Biochemist: The target is a winged helix-turn-helix transcriptional regulator from Thermoplasmata, with this sequence: MLEGKRRSALMNTTESEVKILERHLDVLKAVKENEPIGIIKLSQMTGLPQHAVRYSLRILEQDGLIEPSRGGAVTTERVHEVLGTIESTLDDLSTTLKNLKTKMK

The starting minibinder is: MSEMAKEIQEQLQKMSDEQLENFIDNLNRYSDSEEASELSKKFLIAFRNGEDVEGYIEQLVKFGESEDDVLDWVMEDLQ

Predicted structure:
Amino acid sequence: MLEGKRRSALMNTTESEVKILERHLDVLKAVKENEPIGIIKLSQMTGLPQHAVRYSLRILEQDGLIEPSRGGAVTTERVHEVLGTIESTLDDLSTTLKNLKTKMK
Amino acid sequence: MSEMAKEIQEQLQKMSDEQLENFIDNLNRYSDSEEASELSKKFLIAFRNGEDVEGYIEQLVKFGESEDDVLDWVMEDLQ
């Protein structure tokens, strides 16, 4: 809780997008580790409401990272490529954020 | 009935039967329970028809939905 502080509309939008990304990656990891797995078990494991899980699965399927199966969601071969680049992408973002903090002094 | 529930009902009523069937199929695309899938279908059909859905909501809660979230997920998928 950020009591007593107001954020700009720009920063609120950015933070919301990061939280949405985090949610999608949490779901992807849960599918990778437990496949095949469906909405009810994903919701229990991630702590997310089922509708948020449905949304994340839709986005992940659109990006080609998962596909449906009889037992629920399974990952595709593309997931190995994406997981391999996520760490470097996040490191680059962390560097950008650190530089932004310095620049805005 | 809340204003959000009324808006959802109106959106469902604007759908053709084929559009509603596709909407339901998309909601259940990654289901791990045939019983929950069938319950969600019955709920949406009854809700569109203005029928009492309280019993369906109570049963959906047993499958891990929250009562407050049942209408929220329909609204999000309509957008």

Structural biologist: All structures and binding changes here are computed predictions, not laboratory measurements.

Biochemist: Suppose Tyr30Glu goes into the binder. What happens to its binding?

Structural biologist: It probably weakens, so the starting design remains our template. In a binder loop, Tyr30 nestles among target Ile39, Leu57, Glu61, Ile66, Glu67, Pro68 and Ala73, hydrogen-bonding to Glu61 and, backbone to backbone, to Ile39. Glutamate gains a salt bridge to target Arg58, but fills less of this pocket, loses those hydrogen bonds and puts negative charge beside Glu61.

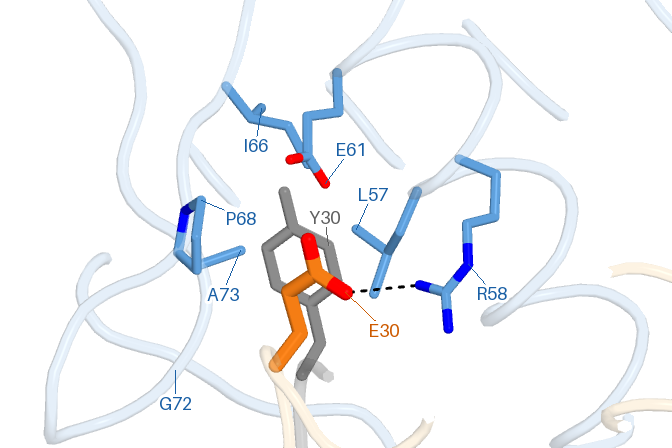
Tyr30Glu, with the old side chain gray, the new one orange, and target residues including Leu57, Arg58 and Glu61 blue. Each close-up shows one of several predicted models, with close polar atoms joined by dashes; the text goes by what most predictions agree on, which may be fewer bonds.

Biochemist: If we swap in Arg29Lys/Asp72Lys, does the binder hold on any differently?

Structural biologist: Yes, it is predicted to hold better, and this mutant becomes the template. In helix 2, Lys29 keeps arginine's salt bridge to target Glu61 and its contact with Pro68. In helix 5, Lys72 reaches target His51, where aspartate had no steady partner. That added contact may explain the gain, though neither edit is tested alone.

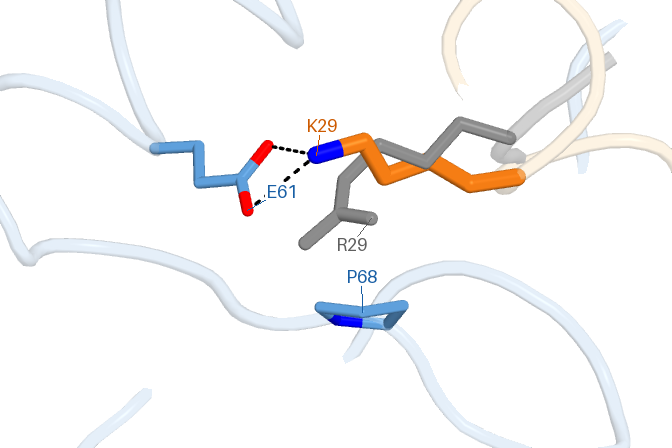
Arg29Lys beside target Glu61 and Pro68.

Biochemist: Is Phe63Pro expected to increase affinity?

Structural biologist: No, a large decrease is expected. Phe63, in binder helix 4, rests against target Ile40 while its backbone hydrogen-bonds to Gln50. The mutant cannot be placed reliably on the target. Proline removes the aromatic ring and may also distort the helix.

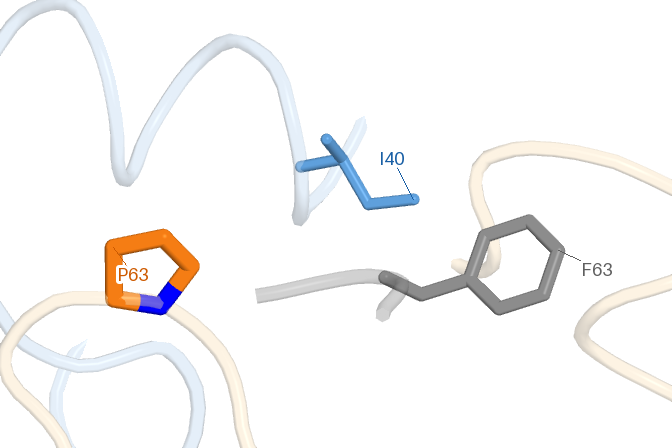
Phe63Pro laid onto the template's pose, near target Ile40.

Biochemist: What is your best estimate for Ser31Leu/Phe63Val/Trp73Ile: stronger, weaker or preserved binding?

Structural biologist: Much weaker, by this estimate, with no dependable bound arrangement. The template's loop residue Ser31 only grazes target Ile39, but its Phe63 covers target Ile40, and its Trp73, in helix 5, meets target His51 and Arg54. Lost nonpolar contact may matter, but the edits cannot be separated.

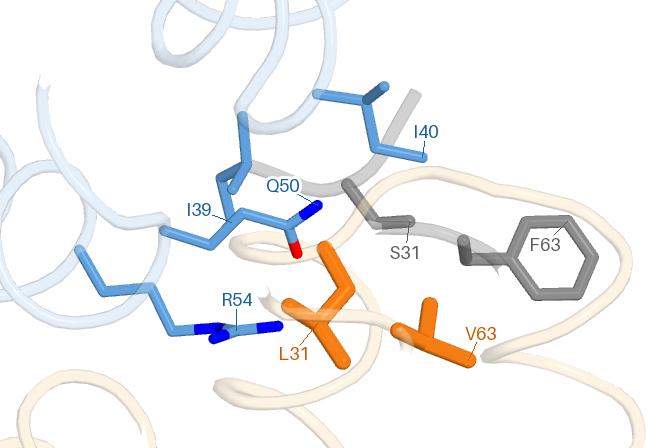
Phe63Val and Ser31Leu on the template's pose, with target Ile39, Ile40, Gln50 and Arg54.

Biochemist: Suppose we introduce Asp32Asn/Lys72Arg/Glu76Lys. What happens?

Structural biologist: Binding likely weakens. The binder's loop residue Asp32 hydrogen-bonds to the backbone of target Ile40 and Lys41, near a helix start, where negative charge is generally welcome. Asn32 turns to target Gly71 instead, and binder Tyr30 loses its backbone bond to Ile39. In helix 5, Arg72 still meets target His51 and Lys76 gains Tyr55, apparently without compensating.

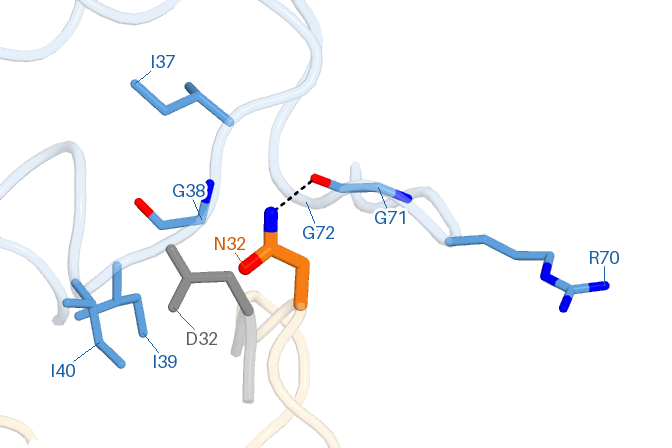
Asp32Asn with target Gly38, Ile39, Ile40 and Gly71.

Biochemist: Does Glu21Lys/Glu65Lys change the binder's hold?

Structural biologist: Yes, the predicted hold is far poorer, and the placement is uncertain. Glu21, in helix 2, has no steady target contact, whereas the loop residue Glu65 lies against target Gln50 and pairs with Arg54. Lysine there could turn attraction into repulsion, although the other edit may contribute.

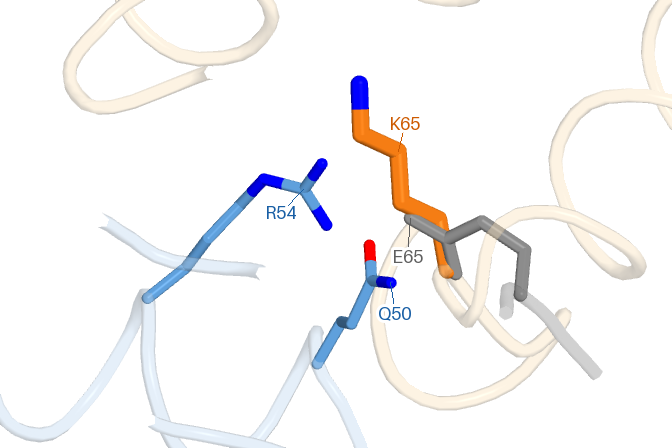
Glu65Lys on the template's pose, beside target Gln50 and Arg54.

Biochemist: Should we expect higher affinity from Gly64Tyr/Asp69Asn/Lys72Gly?

Structural biologist: No, a steep drop is expected, with no trustworthy pose to inspect. In the template, loop residue Gly64 brushes target Gln50, while Asp69 and Lys72 in helix 5 both touch target His51. Gly72 gives up that side chain and might loosen the helix, but no single edit can be blamed.

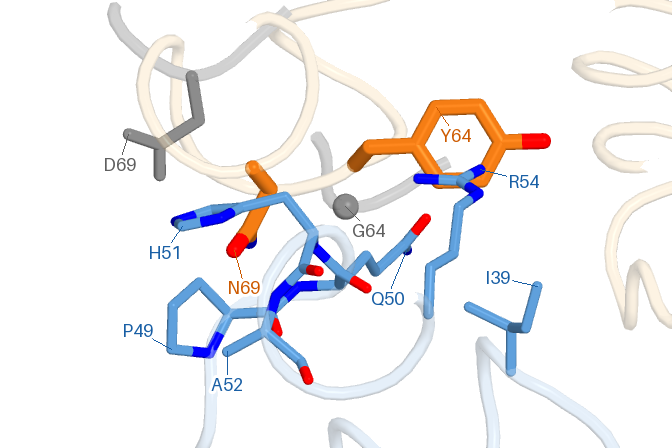
Asp69Asn and Gly64Tyr on the template's pose, near target Pro49, Gln50 and His51.

Biochemist: Would you estimate that Phe63Thr/Asp69Gln strengthens, weakens or preserves binding?

Structural biologist: Weakens, by this estimate. Binder Thr63 hardly reaches target Ile40, and binder Glu65 loses Gln50 and Arg54. The new Gln69 touches target Gln50 and bonds to the His51 backbone, but this and other added hydrogen bonds seem not to repay the losses.

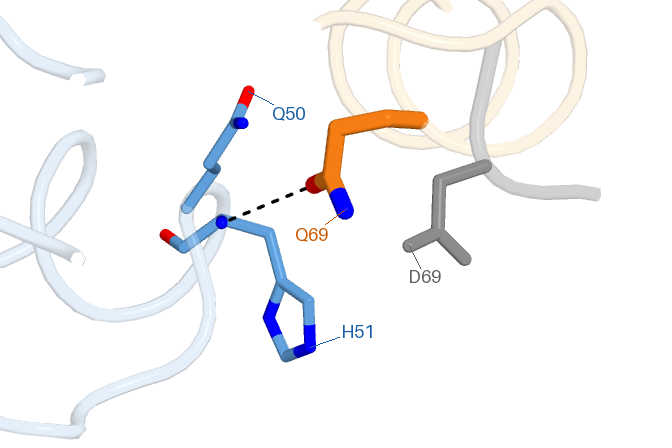
Asp69Gln with target Gln50 and His51, the template laid onto the mutant's pose.

Biochemist: What would happen with Tyr30Ile?

Structural biologist: Binding would probably weaken sharply, and no convincing complex emerges. Isoleucine is hydrophobic, but it is short, branched and lacks a hydroxyl. I infer that the target pocket around Leu57 and Pro68 favors tyrosine's reach and its bond to Glu61.

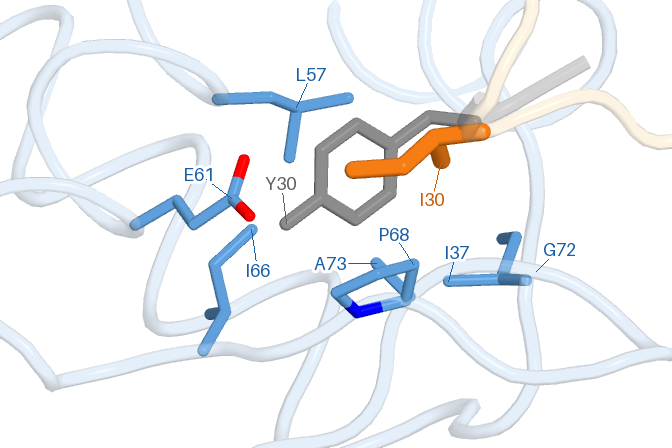
Tyr30Ile with target Leu57, Glu61, Ile66 and Pro68.

Biochemist: If we swap in Gly64Tyr/Trp73Tyr/Glu76Asp, is the grip different?

Structural biologist: Yes, it loosens in the prediction. Binder Tyr64 leans on target Gln50, Tyr73 trades target His51 for Ile39 while keeping Arg54, and the backbone of Asp76 bonds to target Arg58. Binder Glu65 loses Gln50 and Arg54, the latter pairing with binder Asp77 instead. These mixed changes offer no clear cause.

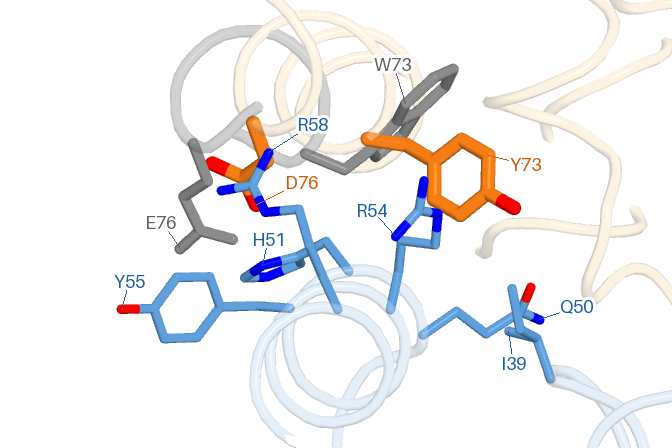
Trp73Tyr and Glu76Asp with target Ile39, His51, Arg54 and Arg58.

Biochemist: Is Trp73Ser expected to raise affinity?

Structural biologist: Yes, an increase is expected, and Ser73 joins the template. Tryptophan lies against target His51 and Arg54, whereas serine hydrogen-bonds to Arg54. A small polar group plausibly fits this polar stretch of the target better than a bulky ring.

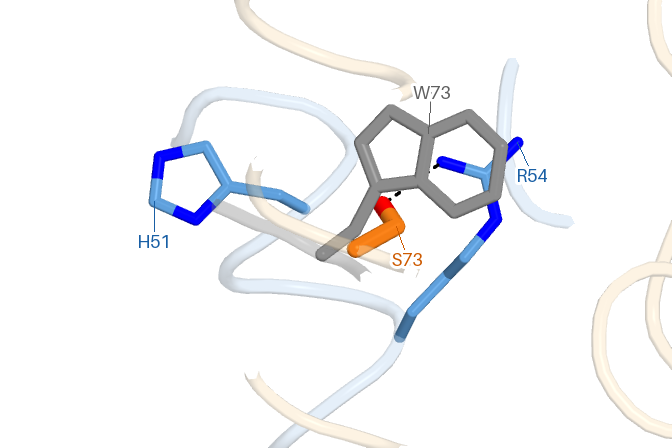
Trp73Ser beside target His51 and Arg54.

Biochemist: What is your estimate for Tyr30Arg/Lys72Arg/Asp77Thr?

Structural biologist: Greatly weakened binding is predicted, without a reliable pose. The binder gives up both its pocket-filling tyrosine and the salt bridge from Asp77, in helix 5, to target Arg58. Those look costlier than the conservative edit facing target His51, though the effects are entangled.

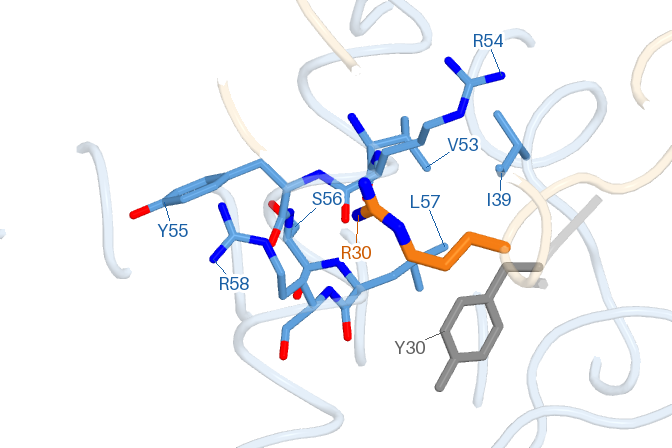
Tyr30Arg on the template's pose, with target Ile39, Arg54, Leu57 and Arg58.

Biochemist: Suppose the binder carries Tyr30Trp/Phe63Lys. What follows?

Structural biologist: Binding likely falls a long way. Binder Trp30 keeps the pocket contacts and the backbone bond to target Ile39, but not the hydrogen bond to Glu61. Lys63 scarcely meets target Ile40, and binder Glu65 and Glu76 lose their links to target Arg54 and Arg58. Either edit could be responsible.

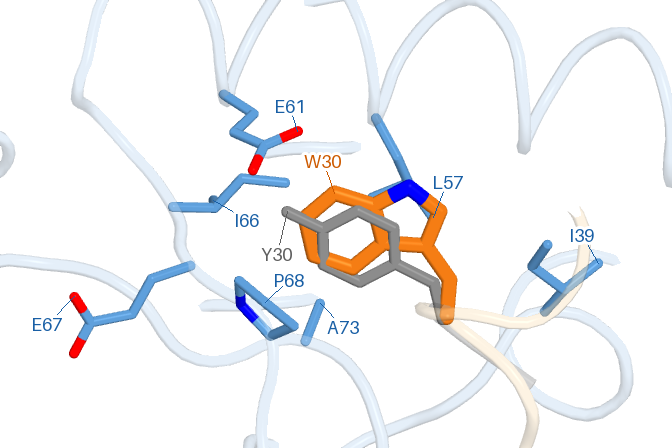
Tyr30Trp among target Ile39, Leu57, Glu61 and Pro68.

Biochemist: Does the binder hold on differently with Asp69Lys?

Structural biologist: Yes, its modelled hold is much weaker. Asp69 sits against target His51, which lysine only skims. That contact change is modest for so large a loss; positive charge may be unwelcome near the start of this target helix.

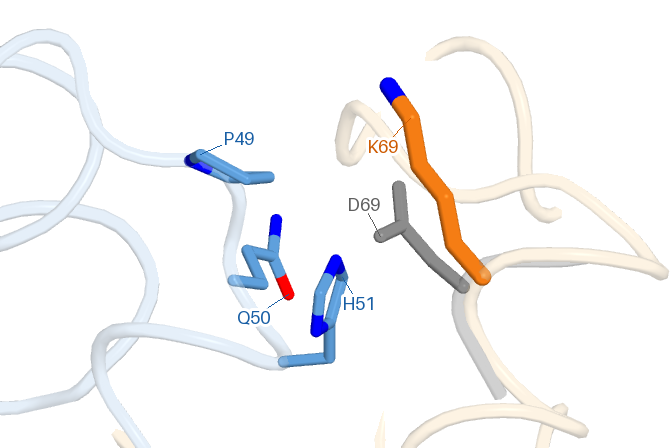
Asp69Lys near target Pro49, Gln50 and His51.

Biochemist: Is Tyr30Ile/Gly64Thr/Glu65Trp expected to increase affinity?

Structural biologist: No, a severe loss is expected, and no pose is dependable. The binder loses Tyr30 from the target pocket and Glu65's salt bridge to target Arg54, while threonine may restrict the loop at position 64. Tyr30Ile is already very damaging alone, so it could suffice.

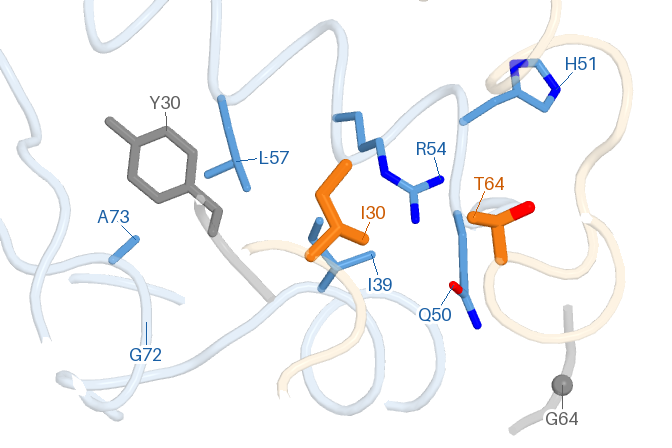
Tyr30Ile and Gly64Thr on the template's pose, with target Ile39, Gln50, Arg54 and Leu57.

Biochemist: By your best estimate, does Glu3Lys/Leu27Tyr/Glu76Val strengthen, weaken or preserve binding?

Structural biologist: It is predicted to strengthen binding, and all three edits enter the template. In helix 2, Tyr27 lies along target Arg54 and bonds to it through the binder backbone, where leucine made only glancing contact. Val76 keeps glutamate's contacts with target Tyr55 and Arg58 and adds His51 and Arg54. Binder Asp77 leaves Arg58 to replace Glu65 as Arg54's partner, and binder Ser73 shifts to His51. Lys3, in helix 1, makes no steady contact, so closer packing around Arg54 is a plausible but unproven cause.

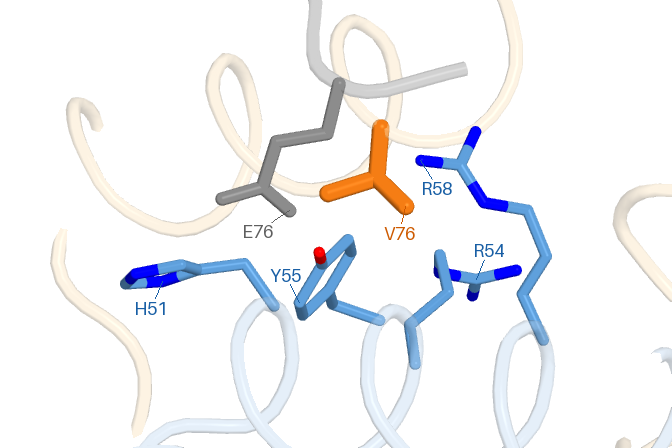
Glu76Val with target His51, Arg54, Tyr55 and Arg58.

Biochemist: Suppose we introduce Tyr27Phe/Asp69Ser. What happens?

Structural biologist: Probably little change, so the template stays. Binder Phe27 keeps tyrosine's contacts with target Arg54, suggesting the hydroxyl is dispensable. Ser69 hydrogen-bonds to target His51, which Asp69 now only brushes, without a clear net benefit.

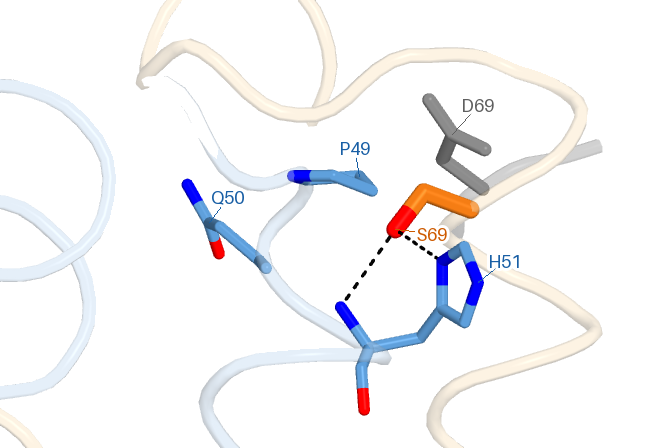
Asp69Ser beside target Pro49, Gln50 and His51.

Biochemist: Does Tyr27Thr/Lys29Leu/Asp77Tyr alter the hold?

Structural biologist: Yes, it is predicted to slacken. Binder Thr27 keeps the backbone bond to target Arg54 but loses the ring's packing, and Leu29 cannot pair with target Glu61. Tyr77 exchanges a salt bridge for contact with target Arg54 and Arg58. Binder Glu65 regains Arg54, apparently too little to compensate.

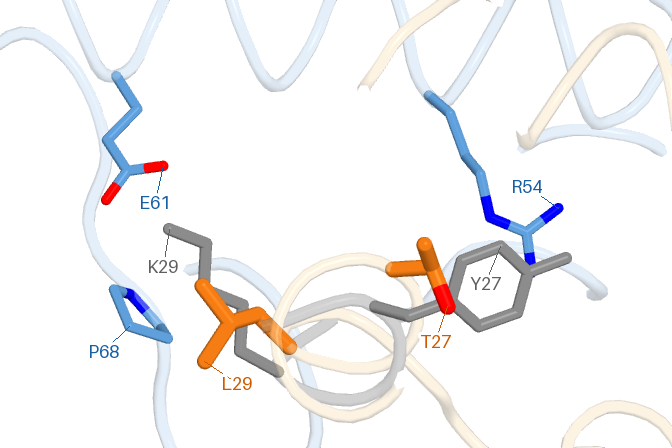
Lys29Leu and Tyr27Thr with target Arg54, Glu61 and Pro68.

Biochemist: Is higher affinity expected from Tyr27Trp/Ser73Tyr?

Structural biologist: No, a large decrease is expected. Binder Trp27 still touches target Arg54 but loses the backbone bond. Tyr73 reaches target His51, Arg54 and Arg58, yet drops serine's bond to the His51 backbone, while binder Tyr30 and Lys72 lose contacts. The extra bulk may push the interface out of register.

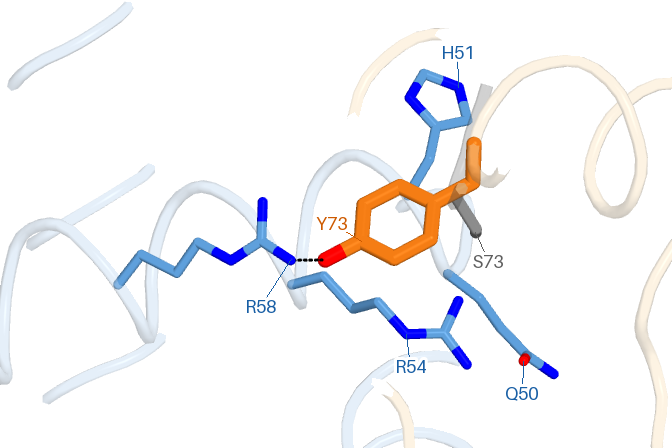
Ser73Tyr with target Gln50, His51, Arg54 and Arg58.

Biochemist: Which design comes out best overall?

Structural biologist: The one carrying Glu3Lys/Leu27Tyr/Arg29Lys/Asp72Lys/Trp73Ser/Glu76Val. Its predicted binding is far better than the starting design's, and its interface is modelled with confidence: MSKMAKEIQEQLQKMSDEQLENFIDNYNKYSDSEEASELSKKFLIAFRNGEDVEGYIEQLVKFGESEDDVLKSVMVDLQ

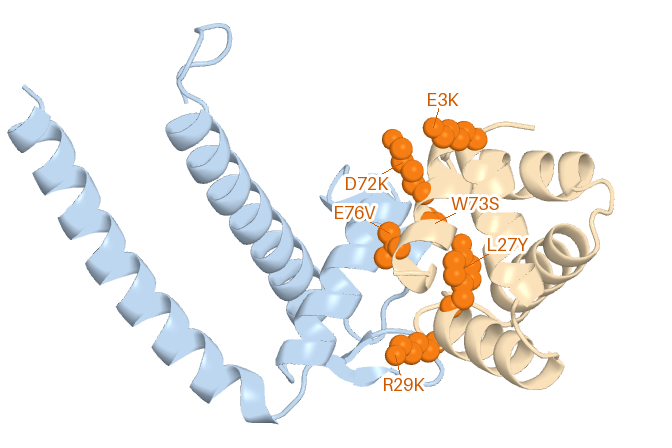
The final complex, with the target pale blue, the binder pale orange, and side chains that differ from the start as orange spheres.

Biochemist: What does this target want from a binder?

Structural biologist: The predictions favor tyrosine at binder position 30, filling the pocket and bonding to target Glu61, and phenylalanine at 63 against target Ile40. A single edit also favors small, polar serine over tryptophan at 73. Combined edits suggest, less firmly, aspartate at 32 for the target backbone, a positive residue at 29 for Glu61, an aromatic ring at 27 and an acid at 77 for Arg54, and lysine at 72 with valine at 76 around His51. The predictions disfavor glutamate or isoleucine at 30, proline at 63, lysine at 69, and added bulk at 27 and 73 together.